Designing a minibinder against a transposase zinc-finger protein

The target is a transposase IS204/IS1001/IS1096/IS1165 zinc-finger domain-containing protein from Rhizobiaceae, or possibly one domain of it: MPSVEYKGFAHPRVEARIPRLTDAHMLGQYVKITCRLCKITRTYRPLDIIKLVGDVHVLKLQHRFRCEKCMRKDYMEVEFKSVMGSEIVGMQIRELVEIRMVKKPIWRDRKL

The starting design is a minibinder of 71 residues with two helices: SVEELEKILARIEKIIERMVDEFMEFQRKKGAASRRSRRIYRRMVRRLSHYFMIYDELAAEIEELKKEENQ

Folding the sequences together gives this model.
Amino acid sequence: MPSVEYKGFAHPRVEARIPRLTDAHMLGQYVKITCRLCKITRTYRPLDIIKLVGDVHVLKLQHRFRCEKCMRKDYMEVEFKSVMGSEIVGMQIRELVEIRMVKKPIWRDRKL
Amino acid sequence: SVEELEKILARIEKIIERMVDEFMEFQRKKGAASRRSRRIYRRMVRRLSHYFMIYDELAAEIEELKKEENQ
Repeated sequence: MPSVEYKGFAHPRVEARIPRLTDAHMLGQYVKITCRLCKITRTYRPLDIIKLVGDVHVLKLQHRFRCEKCMRKDYMEVEFKSVMGSEIVGMQIRELVEIRMVKKPIWRDRKL
Repeated sequence: SVEELEKILARIEKIIERMVDEFMEFQRKKGAASRRSRRIYRRMVRRLSHYFMIYDELAAEIEELKKEENQ
């Protein structure tokens, strides 16, 4: 089992200047995720993304997502976007409904 | 060694600091958005995100090695 003490490390001084998902939420922004290859764009609420990956800043988000069409990660762009009040009318978002926990067996070979 | 890895991490940190300074300055000075400006922006973001990933992976490796040295 991986150590429970292992965590990704933040560099507080440098990273404090970069907007996080909670900052986007507090500013009323949305998370736009685009695959440049497939030209697919999805818009999400920051709090929904936090439930999936935690409170991560926008630059670390760039490689956390995989395009659902081409399955690649290297064409993904993530941005926090402010939306004017009039632009919200008719705007489509992808909303998190449920995070489902599924059983995944973990095997170890052992010699008797 | 842990000491050598920490030196490498410190160098990566300095690079990231300069790149973040460039990124924030680019955003401040940017006038009307252009196709060229968006292309430069994307390149900065992609490069920075890769450096952050490298930093995090190396920092995690150093922490693991330090736990082993506390024997």

The site on the target includes the stretch from Phe9 to Pro19, a helical patch from Val58 to His63, and a strand from Glu77 to Lys81, together with Lys32 and Arg36. All structures and outcomes here are computed, and none has been tested by experiment. Each mutant is made from and compared with the best design so far, called the parent sequence. The first parent is the starting design, which has no reliably predicted position on the target.

1. What is your best estimate: does E3A strengthen, weaken or preserve binding to the target? It preserves binding, by this estimate. The edit removes a negative charge near the beginning of the binder's first helix. Neither version can be placed on the target with confidence, so there are no contacts to compare. The parent sequence stays as it is.

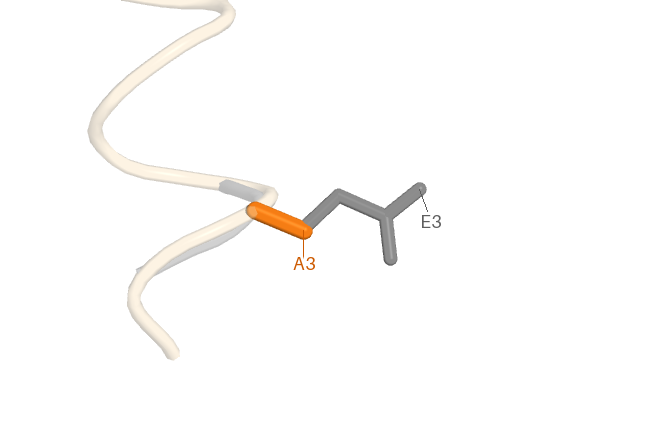
E3A is shown with the old binder laid onto the new pose, the old side chain gray and the new one orange; target residues are blue in close-ups, but none is near enough to draw here. Throughout, dashed lines are the polar contacts of just the one model drawn; the description keeps to bonds found in a majority of the models.

2. Is the interaction with the target likely to be reinforced by E17F/F52E? No, it is predicted to be undermined. The first helix trades an acid for an aromatic ring, and the second does the reverse. The binding pose is uncertain before and after, so contacts cannot explain the loss or assign it to one edit. Both are dropped.

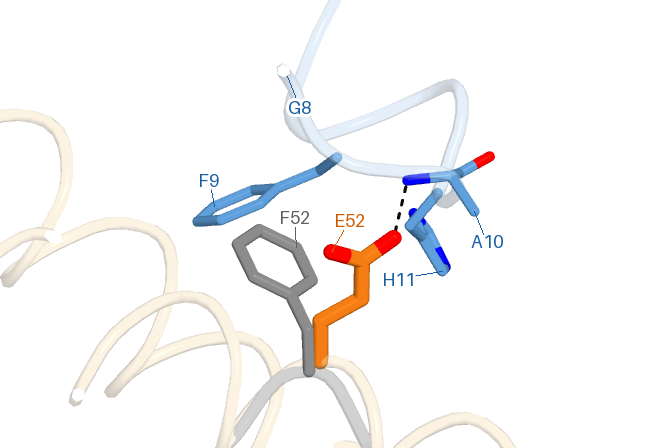
F52E is shown near target Gly8, Phe9, Ala10 and His11, with the old binder laid onto the new pose.

3. Is the H50R/F52W mutant a stronger or weaker binder than the parent sequence? Neither, as it is predicted to be about on par. In this model, binder Trp52 in the second helix rests against target His11, Val14, Glu15, Ile18 and Leu59, while binder Arg50 only grazes target His63. The large ring finds a partly nonpolar surface, but the pair brings no overall gain and is not kept.

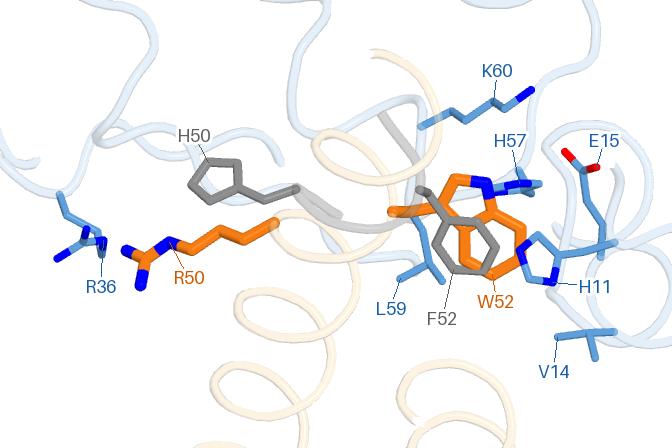
H50R/F52W is shown with target His11, Val14, Glu15, Arg36, His57, Leu59 and Lys60.

4. Would you estimate that R46H/S49N strengthens, weakens or preserves binding? It weakens binding, by this estimate. The second helix loses a long, positively charged side chain and exchanges a small hydroxyl for an amide. Neither design has a dependable pose, which leaves the cause open. The edits are discarded.

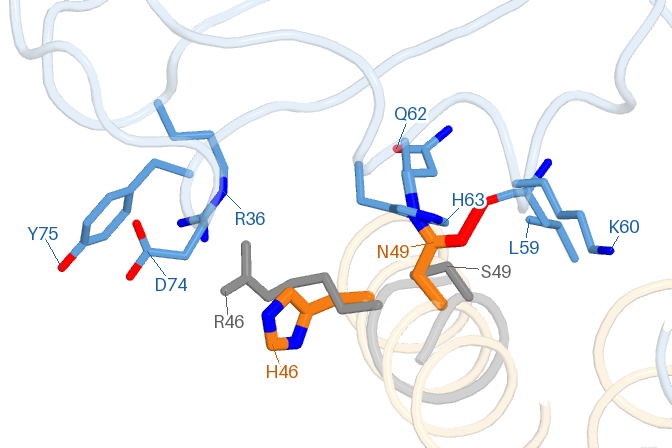
R46H/S49N is shown with target Arg36, Leu59, Lys60, Gln62, His63, Asp74 and Tyr75.

5. Is E13G likely to reinforce the interaction? No, the prediction leaves it as is. Binder Gly13, in the first helix, makes no consistent contact with the target, and the glutamate it replaces has no reliable placement. Glycine generally destabilizes helices, but no net cost shows here. The parent sequence keeps Glu13.

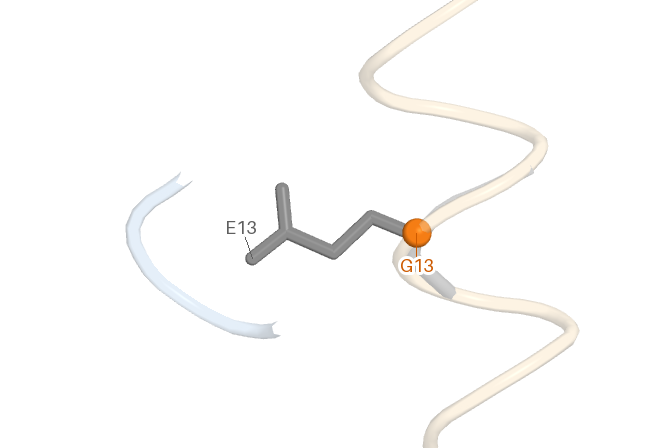
E13G is shown with the old binder laid onto the new pose and no target residue close enough to draw.

6. Does E13D/R42N make a stronger or weaker binder than the parent sequence? Neither, with predicted binding about level. One edit shortens an acid in the first helix, and the other removes a positive charge from the second. The binder still lacks a settled position, so there are no contacts to interpret. Neither edit is retained.

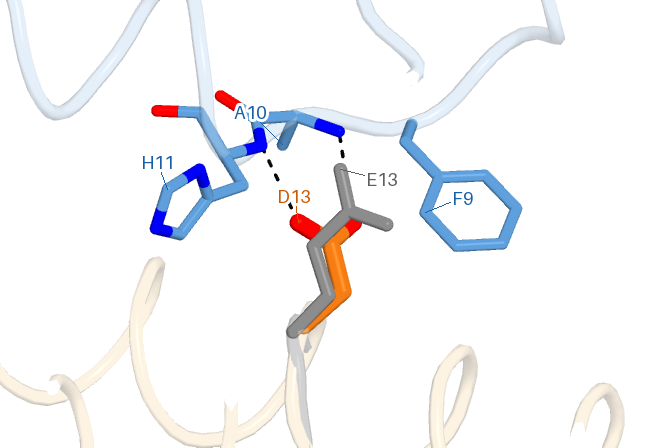
E13D is shown near target Phe9, Ala10 and His11, with the old binder laid onto the new pose.

7. By your best estimate, does M24E/D56E/E63H strengthen, weaken or preserve binding? It strengthens binding, by this prediction, and the binder now takes a defined pose. In the first helix, Glu24 lies against target Arg17 and forms a salt bridge that methionine could not make. In the second, Glu56 pairs with target Lys60, although it also comes near the like charge of target Glu15. Binder His63 has no steady partner. The new charge pairs plausibly help to locate the binder, but no single edit can be credited. All three enter the parent sequence.

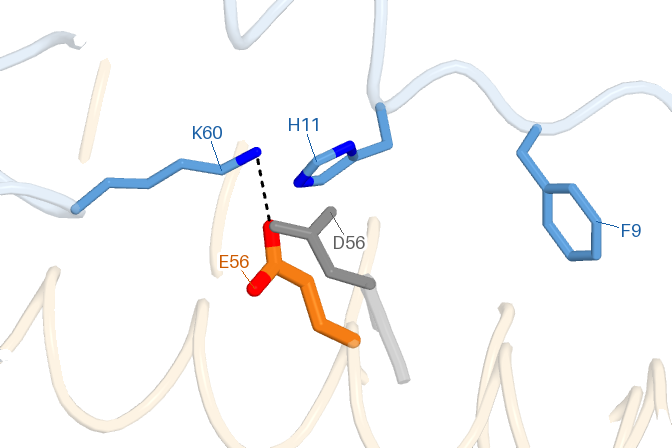
D56E is shown with target Phe9, His11 and Lys60.

8. Is the interaction likely to be reinforced by Q27W/R38H/E56F? No, it is predicted to be severely undermined. In the parent sequence, Gln27 of the first helix brushes target Pro19. On the second helix, Arg38 lies against the similarly charged target Lys81, and Glu56 bridges to target Lys60. The mutant loses its defined pose. Removal of that salt bridge may contribute, as may the addition of two bulky rings, but the effects cannot be separated. The edits are dropped.

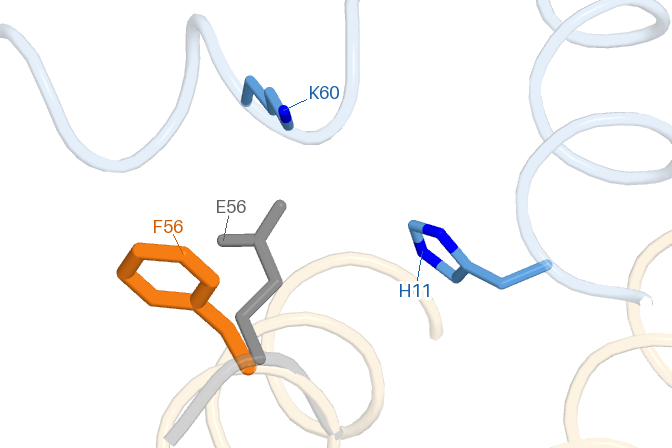
E56F is shown near target His11 and Lys60, with the mutant laid onto the earlier design's pose.

9. Is the Y41E/F52L/Y55L mutant a stronger or weaker binder than the parent sequence? Much weaker, according to the prediction. Three aromatic residues leave the second helix at once. Binder Tyr41 rests on target Glu79 and hydrogen-bonds to the backbone of target Phe80. Binder Phe52 contacts target His11, Glu15, His57 and Leu59, and binder Tyr55 covers target Phe9 and His11. Without them, no reliable pose remains. Lost packing, or a new acid beside target Glu79, could be responsible, though this mutant singles out no edit. It is set aside.

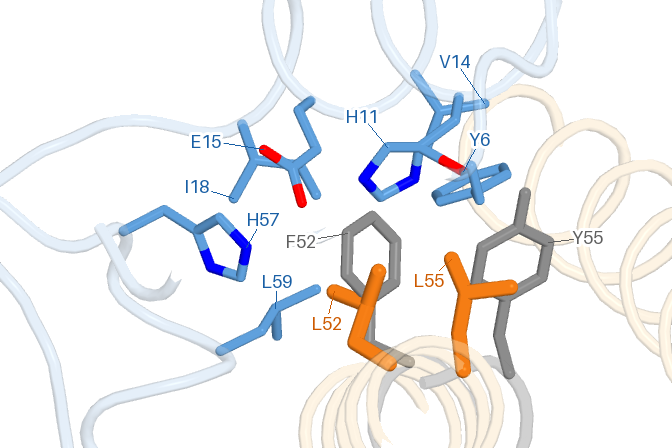
F52L/Y55L is shown with target Tyr6, His11, Val14, Glu15, Ile18, His57 and Leu59.

10. Do you expect E13M/V45N to strengthen, weaken or preserve binding? It weakens binding, by this estimate. In the parent sequence, Glu13 touches target Phe9, and Val45 of the second helix sits against target Leu59. The mutant cannot be placed with confidence. A polar asparagine may be a poor neighbor for that leucine and is also a weak helix former, but the methionine could share the responsibility. Neither edit is kept.

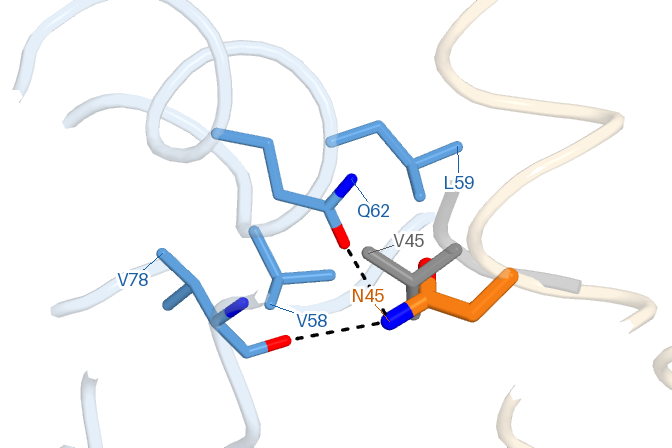
V45N is shown with target Val58, Leu59, Gln62 and Val78.

11. Is E13S/R38E likely to reinforce the interaction? Yes, it is predicted to be greatly reinforced. Where binder Glu13 leans on target Phe9, Ser13 instead hydrogen-bonds with target His11, including a backbone bond. Reversing the charge at binder position 38 turns a like-charge encounter with target Lys81 into a salt bridge, despite the nearby target Glu79. The first helix also changes partners: binder Glu17 and Val20 move from target Val14 to Arg13, and binder Asp21 gains a salt bridge to that arginine. Better polar matching on both helices probably explains the gain, with each edit's share unknown. Both join the parent sequence.

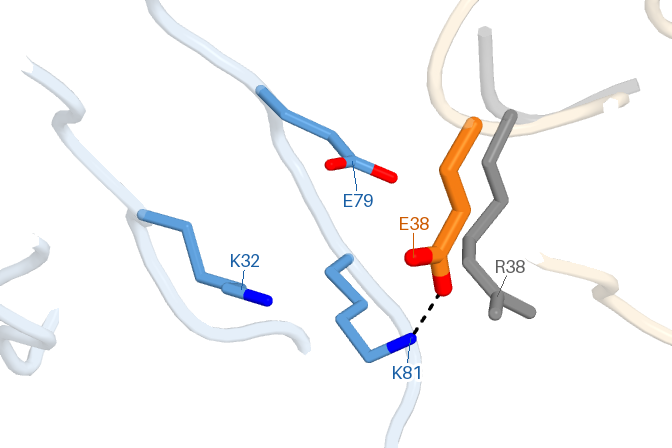
R38E is shown with target Lys32, Glu79 and Lys81.

12. Is the I16L mutant a stronger or weaker binder than the parent sequence? Weaker, as modelled. Ile16 in the first helix fits against target His11, whereas leucine only skims target His11 and Val14. Binder Ser13 also loses its backbone hydrogen bond with target His11, and binder Glu17 and Val20 lose their packing against target Arg13. Since the two side chains are equal in size, the position of the branch seems to matter for seating this helix. Ile16 stays.

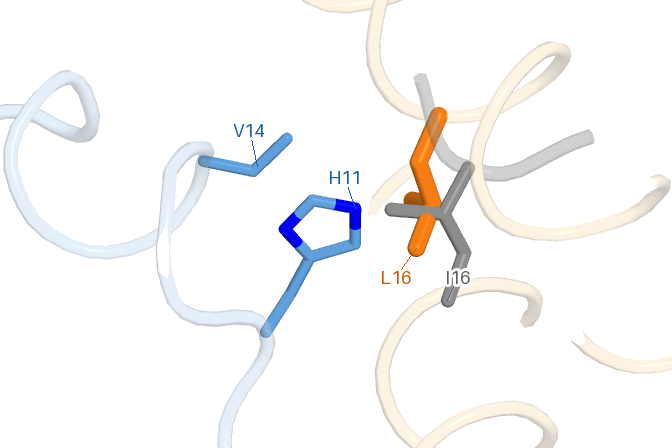
I16L is shown with target His11 and Val14.

13. What would you estimate for D21L: does it strengthen, weaken or preserve binding? It weakens binding sharply, by this estimate. Asp21 in the first helix forms a salt bridge with target Arg13, which leucine cannot do, and the mutant has no trustworthy pose. Because the edit comes alone, it is good evidence that this charge pair anchors the modelled interface. The parent sequence keeps Asp21.

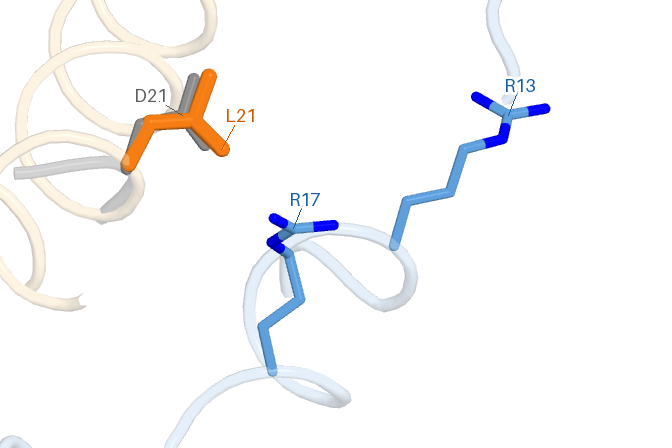
D21L is shown with target Arg13 and Arg17.

14. Is the interaction likely to be reinforced by E24R/R46H/M53Q? No, it is predicted to be heavily undermined. In the parent sequence, Glu24 pairs with target Arg17, Arg46 pairs with target Glu77 while lying against target Arg36, and Met53 touches target His63. The mutant has no defined pose. It gives up the charges behind both salt bridges and would set an arginine opposite target Arg17, a plausible cause that this combination cannot isolate. All three edits are discarded.

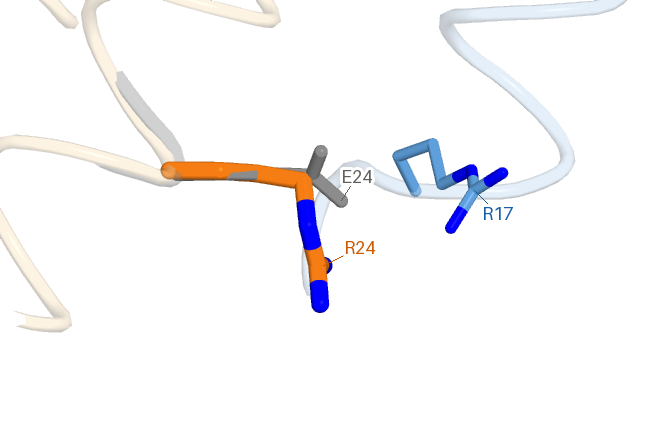
E24R is shown near target Arg17, with the mutant laid onto the earlier design's pose.

15. Does E24D give a stronger or weaker binder than the parent sequence? Neither, as the two are computed to be about equal. Binder Asp24 keeps the salt bridge to target Arg17 but lacks the packing that the longer glutamate provides. Elsewhere, binder Arg42 gains contact with target Glu79, and binder Glu56 regains its bridge to target Lys60. At position 24, charge appears to count for more than length. With no clear gain, Glu24 remains.

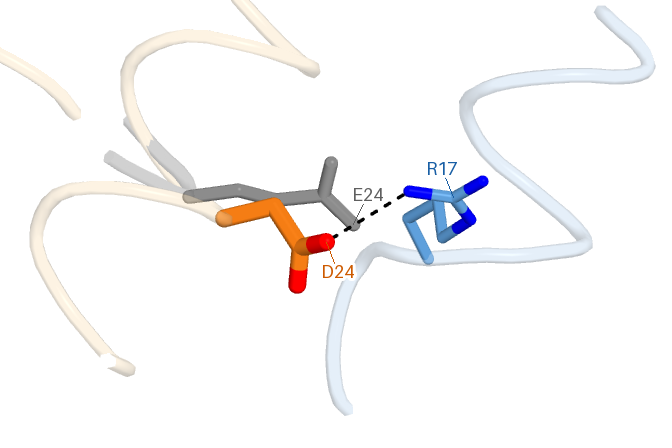
E24D is shown with target Arg17.

16. In your estimation, does V45I/L48M/H63E strengthen, weaken or preserve binding? It preserves binding, by this estimate. Along the second helix, Ile45 meets target Leu59 and Gln62 more fully than valine does, and Met48 keeps the contact with target Leu59 while reaching target Ile18. However, binder Glu63 only grazes target Lys7 and Phe9, whereas the histidine rests on Phe9. Binder Tyr41 also loses its hold on target Glu79 and Phe80. The gains and losses may cancel, and the edits are not adopted.

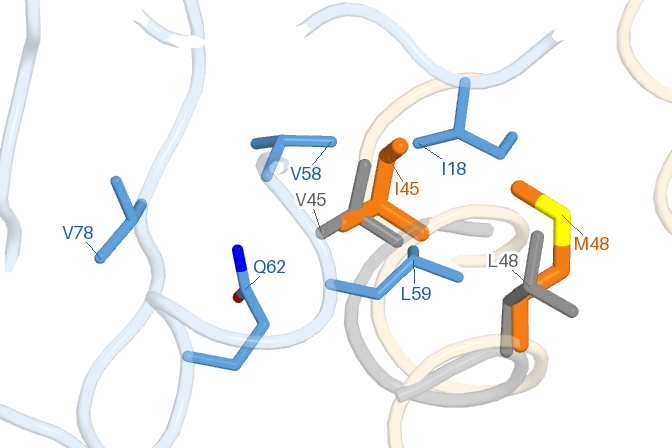
V45I/L48M is shown with target Ile18, Val58, Leu59, Gln62 and Val78.

17. Is F52L likely to reinforce the interaction? Yes, it is predicted to be reinforced. Binder Phe52 contacts target Val14, His57, Leu59 and Lys60, while leucine keeps only the nonpolar Val14 and Leu59. Salt bridges appear from binder Glu38 to target Lys32 and from binder Glu56 to target Lys60. Target His63 loses a backbone hydrogen bond with binder Ser49 and its packing with binder Met53. The smaller side chain may satisfy the nonpolar patch while leaving target Lys60 freer to pair. The edit is kept. It is also part of the unsuccessful mutant 9, made from an earlier parent, so a group's result need not apply to each member.

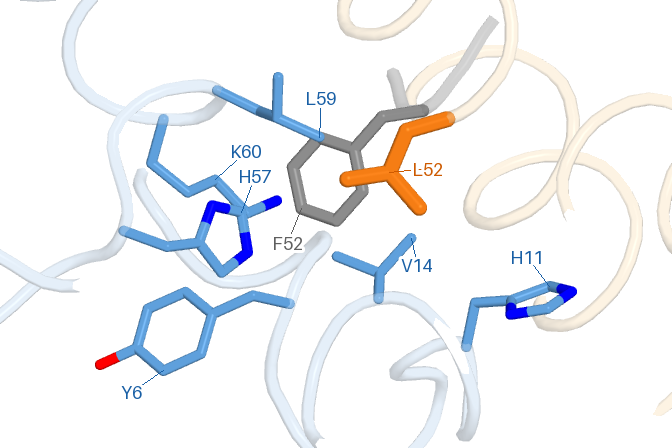
F52L is shown with target Tyr6, His11, Val14, His57, Leu59 and Lys60.

The best design overall carries E13S/M24E/R38E/F52L/D56E/E63H. It has a confidently modelled interface and is predicted to bind far better than the starting design. Its sequence is: SVEELEKILARISKIIERMVDEFEEFQRKKGAASRRSERIYRRMVRRLSHYLMIYEELAAEIHELKKEENQ

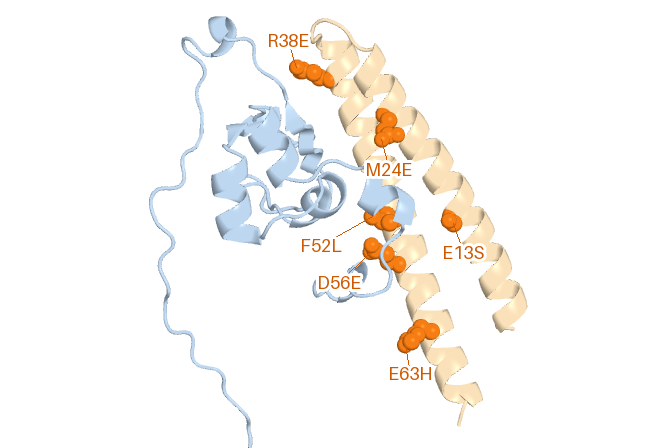
The whole final complex is shown with the target pale blue, the binder pale orange and the side chains that differ from the start as orange spheres.

Against this target, the predictions favor an acidic face on the binder's first helix. Binder Glu17 and Asp21 pair with target Arg13, and either glutamate or aspartate at position 24 pairs with target Arg17. Near them, a small hydrogen-bonding Ser13 and a beta-branched Ile16 meet target His11, while nonpolar Val20 and Phe23 cover target Ile18.

On the second helix, the favored pattern is a nonpolar center flanked by matched charges. Binder Val45, Leu48 and Leu52 cover target Val58, Leu59 and Val14, with leucine preferred to phenylalanine at position 52. Binder Glu38 pairs with target Lys32 and Lys81, binder Glu56 with target Lys60, and binder Arg42 and Arg46 with the acids of the target strand, Glu77 above all. Binder Tyr41 and Ser49 hydrogen-bond to the target backbone, and binder Tyr55, Ala59, Ala60 and His63 lie over the target's Phe9 and His11 patch. Most of these roles rest on modelled contacts or grouped edits.

The clearest things to avoid, from single edits, are leucine in place of binder Asp21 or Ile16. With less certainty about the individual cause, the predictions also disfavor a positive charge at binder position 24, a polar residue at 45, the loss of charge at 46 or 56, and the removal of the aromatic side chains at 41, 52 and 55 together.